Designing an antibody Fv against a Cyclobacteriaceae nucleotidyltransferase

The target is a predicted nucleotidyltransferase from Cyclobacteriaceae.

Target sequence: MKTGLSKEVWNEITEVFEKFTKINQVILFGSRAMGNFREGSDIDLAVKGDHIVLKDLLDIEVALEDLELIYKIDLVDFNKINNPELQAHIDRVGMVVYSKKMNKIDTTSLKTS

Starting Fv, numbered sequentially along each chain: VH: QVQLVQSGAEVKKPGASVKVSCKASGYTFTDYLLHWVRQAPGQGLEWMGWINPLSGETNYTQMFQGRVTMTRDTSISTAYMEVSRLRSDDTAVYYCARGPAEPGQRGGLGVWGKGTTVTVSS VL: QSALTQPPSASGSPGQSVTISCTGTSSDIGQFRSVSWYQQHPGKAPKLMIYEVSKRPSGVPDRFSGSKSGNTASLTVSGLQAEDEADYYCSSKVGRAVRVFGGGTKLTVL

The two are predicted to dock like this:
Amino acid sequence: MKTGLSKEVWNEITEVFEKFTKINQVILFGSRAMGNFREGSDIDLAVKGDHIVLKDLLDIEVALEDLELIYKIDLVDFNKINNPELQAHIDRVGMVVYSKKMNKIDTTSLKTS
Amino acid sequence: QVQLVQSGAEVKKPGASVKVSCKASGYTFTDYLLHWVRQAPGQGLEWMGWINPLSGETNYTQMFQGRVTMTRDTSISTAYMEVSRLRSDDTAVYYCARGPAEPGQRGGLGVWGKGTTVTVSS
Amino acid sequence: QSALTQPPSASGSPGQSVTISCTGTSSDIGQFRSVSWYQQHPGKAPKLMIYEVSKRPSGVPDRFSGSKSGNTASLTVSGLQAEDEADYYCSSKVGRAVRVFGGGTKLTVL
């Protein structure tokens, strides 16, 4: 994989996010999004969602740690990033790795193959 | 499909060392921490420590510091646990274990080896 | 790091419910959501029955349930069956993947 992480690892991570209904989207950034990672590189994730507060991030971090993967997983709240260089980095190289499933029919009409 | 296959039973004298192996299959060995847990006859489960199979970093229970060495060989997806200067009270079944057995399972040890019986007799 | 306290034994008749307690401190039971329970039949490896206080792995029947109140976690086995006779261990995470186990409870089905 171009991220250096197996499908199994990604499935475990996305299963965690599915349990947090405030989270709409998760974006990979950093070395794994750029393709210049080392085997043990961190997993850098920006989360997008509705009314995310610090407790939400802490709860997600505990859930991810409980997977007992060897990787350090770093979370940021996308909507609270103040650093323009970080924002630009995510906009340039970010990869969507999780999107919340939508059940509304009118939102599916915007998605083509 | 995730399996941990352990080496066979060992009989040792006090003062010797024993090295137990745990071969992983059905997953990427270097993605998950691997734990060791022991159980003396008629006794409860006792957590010994974990190893990070990618880096080789370990974390041992204080009781086992200085006598236990956990290692691995990533080329054959195998972890090892060695106990030195064996005493009769090291007689136990030694298990390797991994956290999740399935996606979304968290916090528990979901995958276990069948155990390796080590008998230390004087 | 604290040991978790379980009663050494418990018993019930077929069809009854039995609850096994697991008492720790605020640092291992009260603050952590990662309480787990294991079943062990003689000569077998432990089997994960409950994770995250109250969740069941696939294939574990819903008559096994878990809960937590204060510094005490509980495993309840309802509708007792003969095969439920086993040793039961609680466990909690007390640090970065660091585990403690309770002393175990021998459950007898009368």

All structures and all effects of mutations described here are computed predictions, not measurements.

1. What does heavy-chain D31->S do to the starting design, our first template? The aspartate hydrogen-bonds to target S6 and Y71, lies against V9 and Y71, and pairs its backbone with that of I70. Prediction: Binding is expected to stay about the same, and the template is kept. Serine retains only the backbone bond, which suggests that the aspartate side chain adds little on balance.

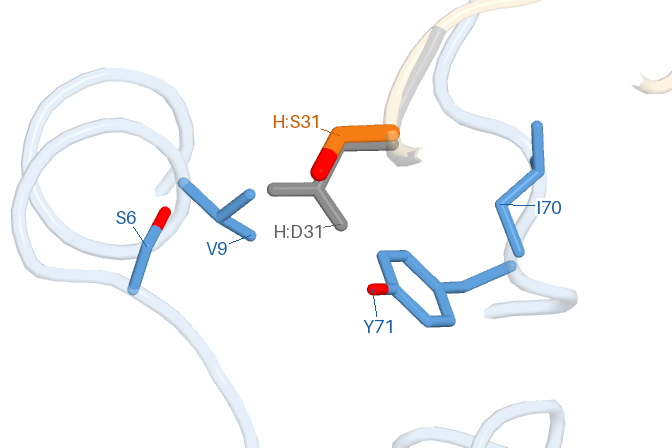
Heavy-chain D31->S, with the old side chain in gray, the new one in orange and target S6, V9, I70 and Y71 in blue. Throughout, dashed lines are the polar contacts of just the one model drawn; the text counts only contacts that most of the models share.

2. What follows from heavy-chain Y32->R + light-chain K93->S? The tyrosine hydrogen-bonds to target E8 and E12 and touches L69, while the lysine forms salt bridges with target D66 and E68. Prediction: Modelled binding is essentially unchanged, so neither mutation is adopted. In a shifted pose, the arginine forms a salt bridge with target E12 and the serine hydrogen-bonds to D66. Contacts gained and lost across the interface may roughly cancel.

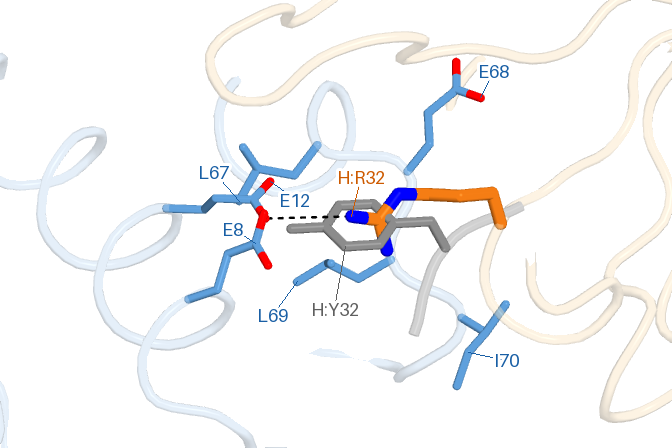
Heavy-chain Y32->R with target E8, E12 and L67 through I70.

3. How does heavy-chain G26->Y + P53->G fare? The glycine only grazes target E8, and the proline does the same with target I70. Prediction: The pair is predicted to weaken binding and is dropped. The tyrosine finds no lasting partner, and heavy-chain D31 loses its bond to target S6. Removing a glycine and a proline changes the shapes a backbone can adopt, so the cost may lie in loop geometry.

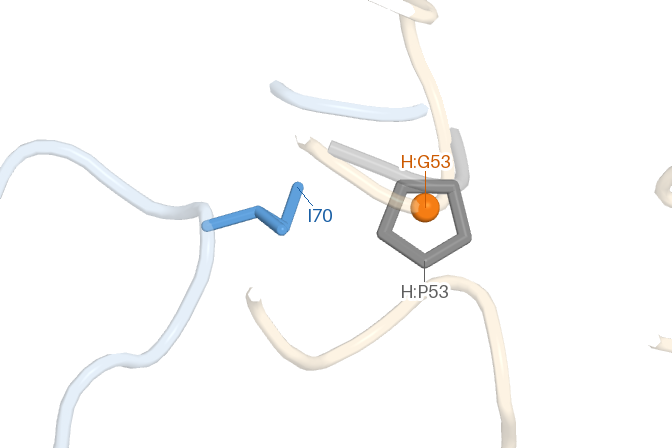
Heavy-chain P53->G beside target I70.

4. What happens with heavy-chain D31->S + light-chain R33->Y? The aspartate contacts target S6, V9, I70 and Y71, and the arginine makes a salt bridge with target D59. Prediction: This combination is predicted to strengthen binding and becomes the template. The serine keeps the backbone bond to target I70 and hydrogen-bonds to Y71, while heavy-chain T30 gains a bond to target E39. Since the serine alone is neutral in trial 1, the light-chain mutation probably matters, by itself or with its partner. Yet the tyrosine has no stable target contact to explain why.

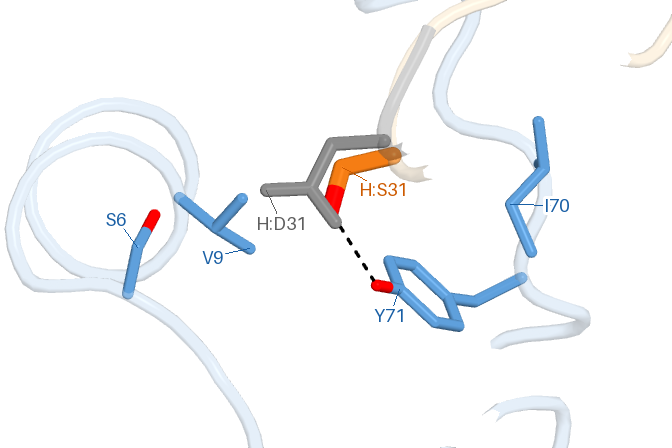
Heavy-chain D31->S among target S6, V9, I70 and Y71.

5. Does light-chain R99->K make a difference, given that the arginine forms a salt bridge with target E68? Prediction: Lysine is predicted to boost binding and joins the template. It preserves the salt bridge, while light-chain K93 gives up its own to the same glutamate. The smaller charged group may fit more comfortably at a spot where several binder residues converge.

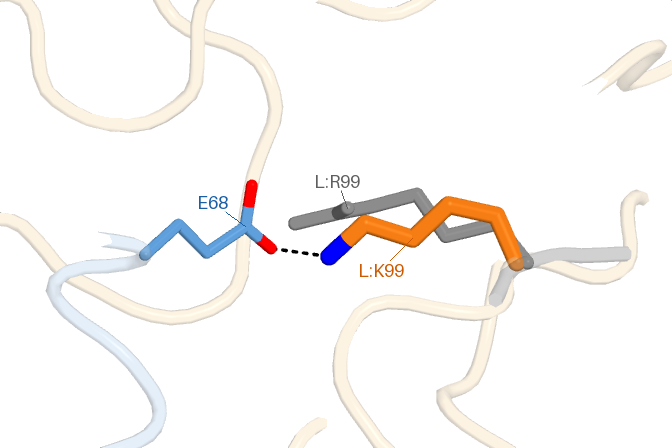
Light-chain R99->K next to target E68.

6. What is the effect of heavy-chain G26->D + Y27->W? Both original residues make only glancing contact with target E8. Prediction: A large loss of binding is predicted, and the template stands. The aspartate has no steady partner and the tryptophan remains peripheral, while heavy-chain T30 and S31 lose their hydrogen bonds to target E39 and Y71. Added bulk or the loss of glycine may distort CDR-H1, and a new negative charge may be unwelcome near target E8.

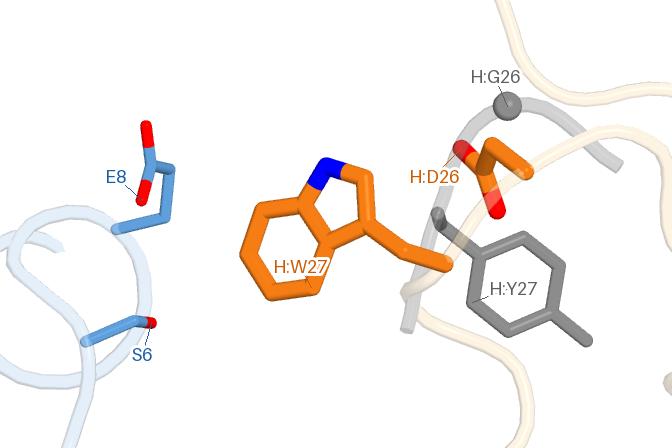
Heavy-chain G26->D + Y27->W near target S6 and E8, with the old binder laid onto the new pose.

7. Where does heavy-chain Y32->H + P100->K lead? The tyrosine engages target E8, E12 and L69, and the proline rests on target E12 and L67. Prediction: Together they are predicted to diminish binding, so both are set aside. The lysine makes a salt bridge with target E12 and bonds to the L67 backbone, but the histidine scarcely reaches the target. The pose shifts and heavy-chain S31 loses its backbone bond to target I70, so the new charge pair may not repay the disturbance.

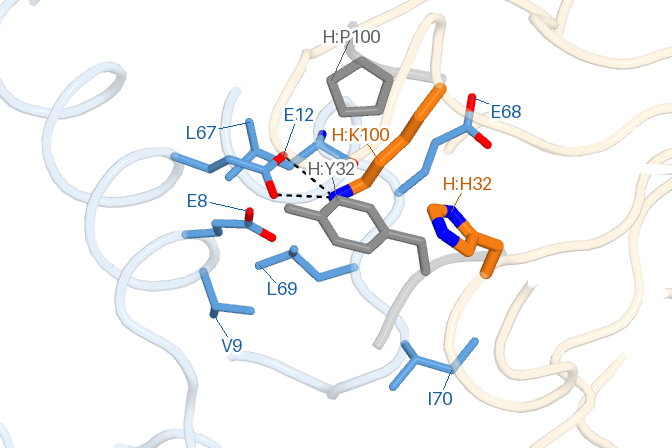
Heavy-chain Y32->H + P100->K with target E8, V9, E12 and L67 through I70.

8. What about heavy-chain L33->N? The leucine lies against target E68, and their backbones share a hydrogen bond. Prediction: This mutation is predicted to weaken binding greatly and is discarded. The complex cannot be placed reliably, so the new contacts are unknown. One possibility is that leucine's nonpolar bulk supports the backbone pairing in a way that polar asparagine cannot.

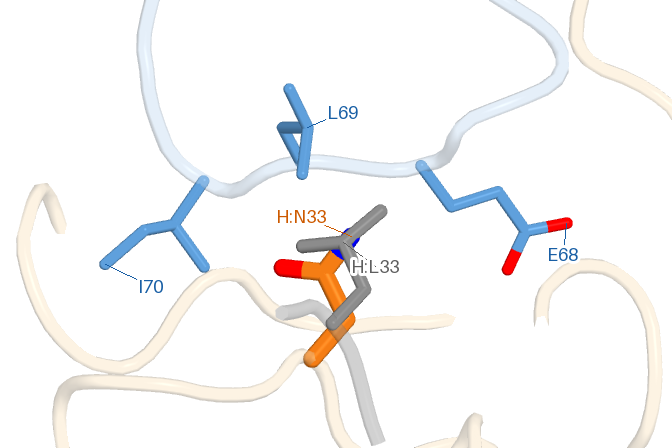
Heavy-chain L33->N with target E68, L69 and I70.

9. How does the interface respond to heavy-chain G107->R? The glycine makes a backbone-to-backbone hydrogen bond with target D66. Prediction: Computed binding falls sharply, and glycine stays. Arginine forms a salt bridge with target D66, but the backbone bond disappears, and heavy-chain P100, P103 and R106 lose contact with target E12, E15 and A63, respectively. Having no side chain here probably lets CDR-H3 lie close to the target.

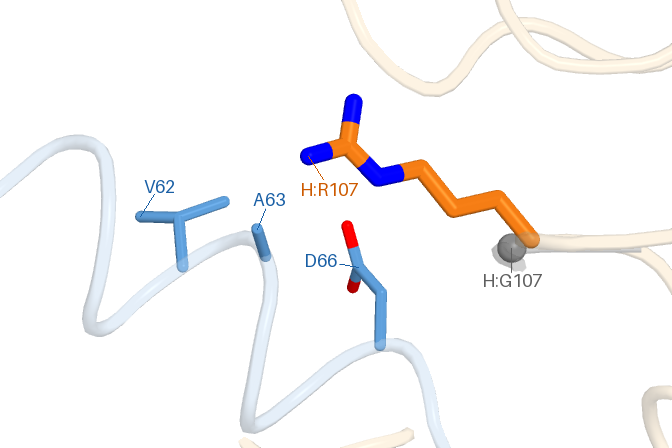
Heavy-chain G107->R beside target V62, A63 and D66.

10. What comes of heavy-chain E102->D, where the glutamate only brushes target E12? Prediction: The shorter acid is predicted to diminish binding and is not kept. It has no lasting target contact. Elsewhere, heavy-chain T28 gains a hydrogen bond to target E8, but heavy-chain R98 loses its salt bridge to that residue and heavy-chain T30 its bond to target E39. The effect seems indirect, perhaps passing through the shape of CDR-H3.

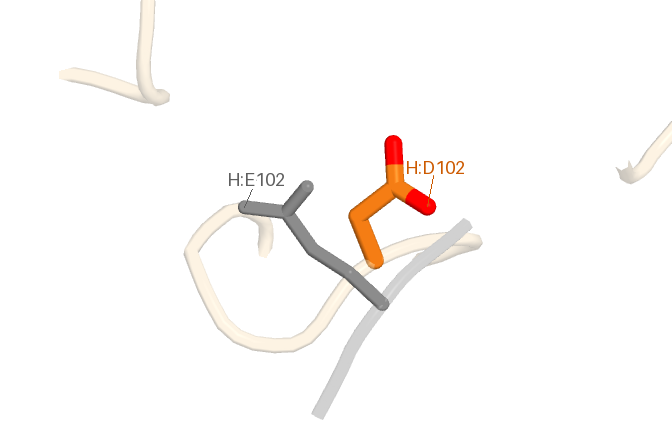
Heavy-chain E102->D, with no target residue near enough to be drawn.

11. What does heavy-chain Y32->H + R106->W bring? The tyrosine contacts target E8, E12 and L69, while the arginine lies along target A63, D66 and L67. Prediction: The pair is predicted to strengthen binding and is carried forward as the template. Histidine keeps the hydrogen bond to target E12 and the contact with L69. Tryptophan covers the arginine's patch and extends to target V16 and K19. The arginine makes no salt bridge there, so a broad ring plausibly suits this partly nonpolar surface better, although neither mutation is tested alone.

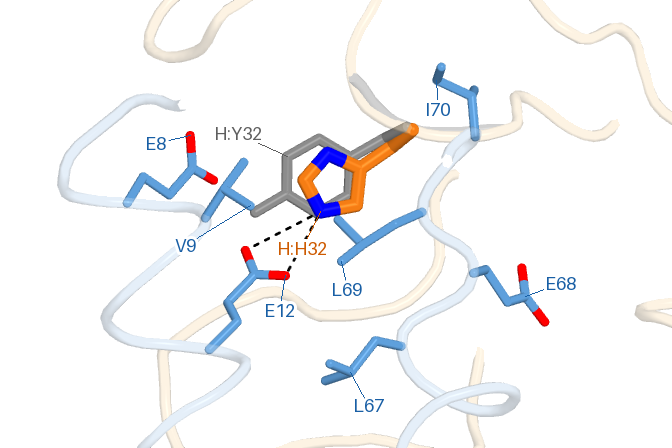
Heavy-chain Y32->H among target E8, V9, E12 and L67 through I70.

12. How does heavy-chain L33->Y + G99->D play out? The leucine touches target E68 and pairs with its backbone, while the glycine only just reaches that residue. Prediction: These mutations are predicted to diminish binding severely, leaving the template as it is. Tyrosine preserves the backbone bond and adds contact with target I70, but the aspartate presses its negative charge against target E68. Heavy-chain G107 also loses its bond to target D66. Repulsion and crowding are both plausible causes.

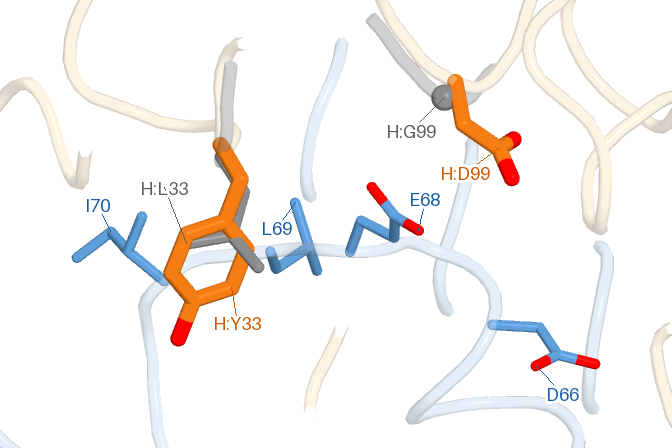
Heavy-chain L33->Y + G99->D with target D66, E68, L69 and I70.

13. What results from heavy-chain W106->R + light-chain A97->P? The tryptophan spans target V16, K19, A63, D66 and L67, and the alanine touches target E68. Prediction: Weaker binding is expected, so the template is retained. Arginine does not reach target V16 or K19, and proline loses the contact with E68. This fits a useful role for the tryptophan, though the proline could also account for the loss.

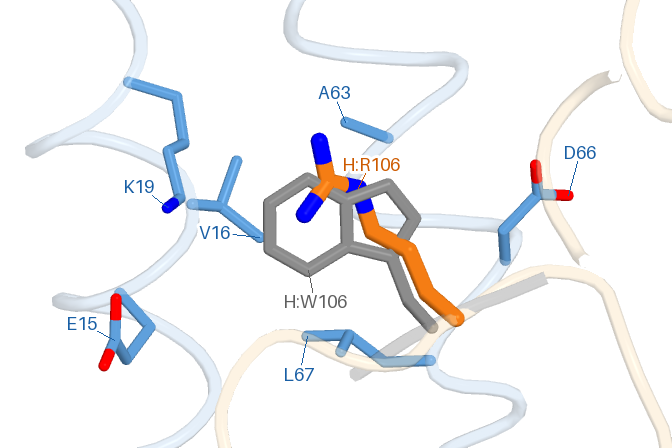
Heavy-chain W106->R against target E15, V16, K19, A63, D66 and L67.

14. What would you expect of heavy-chain G99->S + P103->K? The glycine skims target E68, and the proline sits on target N11 and E15. Prediction: The combination is predicted to weaken binding substantially and is rejected. Serine touches target E68 and bonds to the D66 backbone, and lysine forms a salt bridge with target E15. However, heavy-chain P100 loses target L67, and heavy-chain W106 loses target K19 and A63 while gaining E12. The new polar bonds seem to come at the expense of the loop's fit.

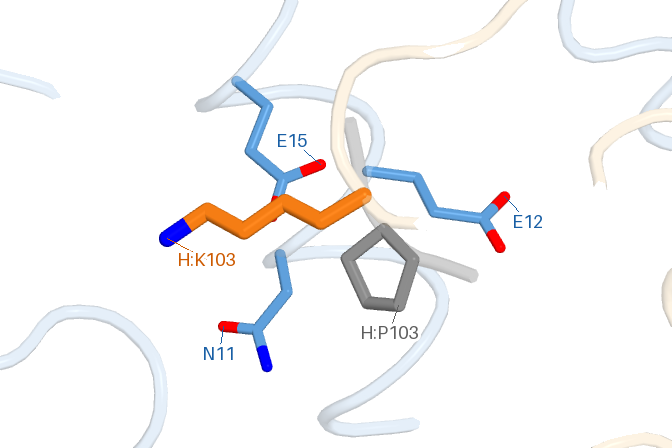
Heavy-chain P103->K near target N11, E12 and E15.

15. Does heavy-chain P100->Y change matters? In the template, this proline rests against target L67. Prediction: Tyrosine is predicted to diminish binding, so proline remains. The ring touches target E12 and L67 and hydrogen-bonds to E15, but heavy-chain W106 loses contact with target A63 and D66. The two large rings may compete for room, or the loop may need proline's stiffness.

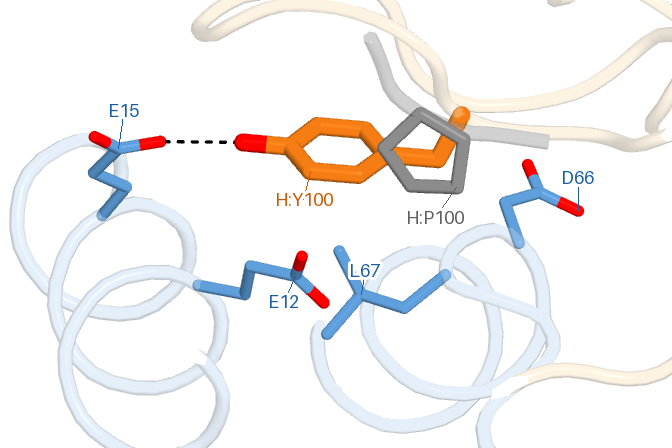
Heavy-chain P100->Y with target E12, E15, D66 and L67.

16. How does heavy-chain S31->M + P53->V compare with the template? The serine shares a backbone bond with target I70, which the proline barely meets. Prediction: Binding is predicted to weaken, and neither mutation is kept. Methionine holds the backbone bond and adds contact with target E8 and V9, valine stays marginal, and further contacts appear elsewhere. These gains do not explain the result, a reminder that more contacts need not mean a better design.

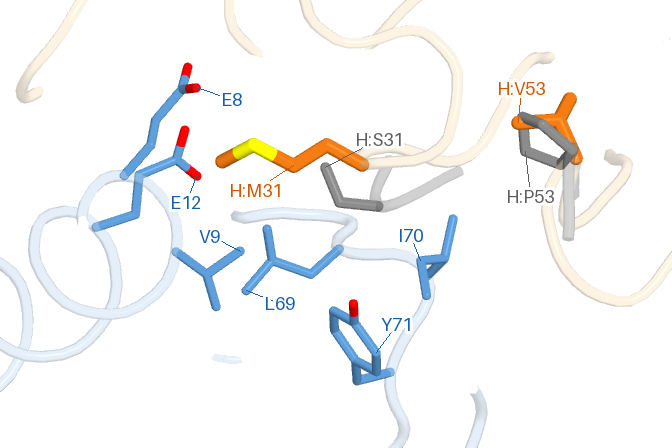
Heavy-chain S31->M + P53->V among target E8, V9, E12, L69, I70 and Y71.

17. What happens on making heavy-chain N52->D + R98->E? The asparagine lies against target I70, and the arginine forms salt bridges with target E8 and E12. Prediction: A steep drop in binding is predicted, and the template is unchanged. The aspartate still touches target I70, but the glutamate makes no steady contact. Reversing the charge that faces two target acids is the likelier cause, though burying a new charge against isoleucine could also be costly.

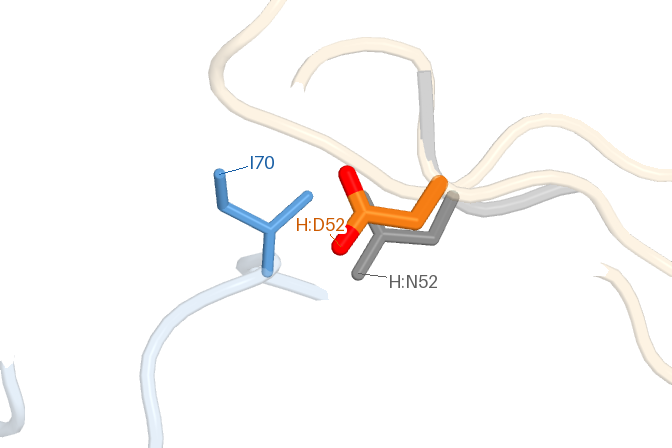
Heavy-chain N52->D beside target I70.

The best design is the template from trial 11, carrying heavy-chain D31->S + Y32->H + R106->W and light-chain R33->Y + R99->K. It is predicted to bind far more strongly than the starting design, and its interface is modelled with confidence.

Final sequence: VH: QVQLVQSGAEVKKPGASVKVSCKASGYTFTSHLLHWVRQAPGQGLEWMGWINPLSGETNYTQMFQGRVTMTRDTSISTAYMEVSRLRSDDTAVYYCARGPAEPGQWGGLGVWGKGTTVTVSS VL: QSALTQPPSASGSPGQSVTISCTGTSSDIGQFYSVSWYQQHPGKAPKLMIYEVSKRPSGVPDRFSGSKSGNTASLTVSGLQAEDEADYYCSSKVGRAVKVFGGGTKLTVL

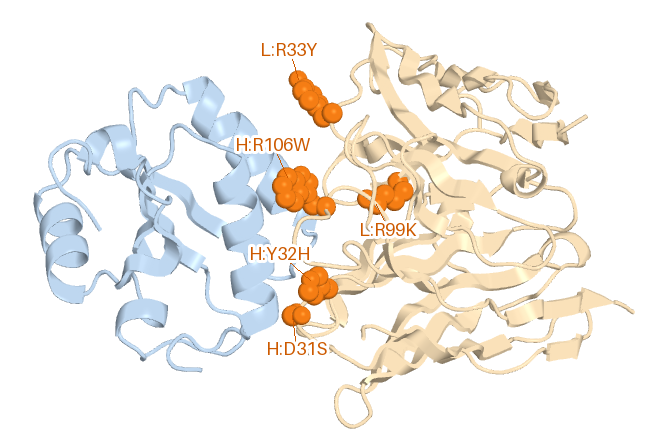
The whole final complex, with the target in pale blue, the binder in pale orange and the side chains that differ from the start as orange spheres.

The predictions favor a binder that meets this acidic site with well-placed positive charges: heavy-chain R98 at target E8 and E12, light-chain K93 at target E65 and D66, and light-chain K99, in preference to arginine, at target E68. Heavy-chain H32 and H35 add hydrogen bonds to target E12 and E68. Alongside these, the backbones of heavy-chain S31, L33 and G107 pair with those of target I70, E68 and D66.

The favored designs also keep a close fit in the heavy chain, with nonpolar leucine at 33, glycines at 99 and 107, prolines at 100 and 103, and a broad aromatic side chain at 106 reaching across target V16, K19, A63 and L67. The predictions argue against placing acids opposite target E8, E12 or E68, against casually replacing loop glycines and prolines, and against gaining a salt bridge at the price of backbone pairing or existing packing.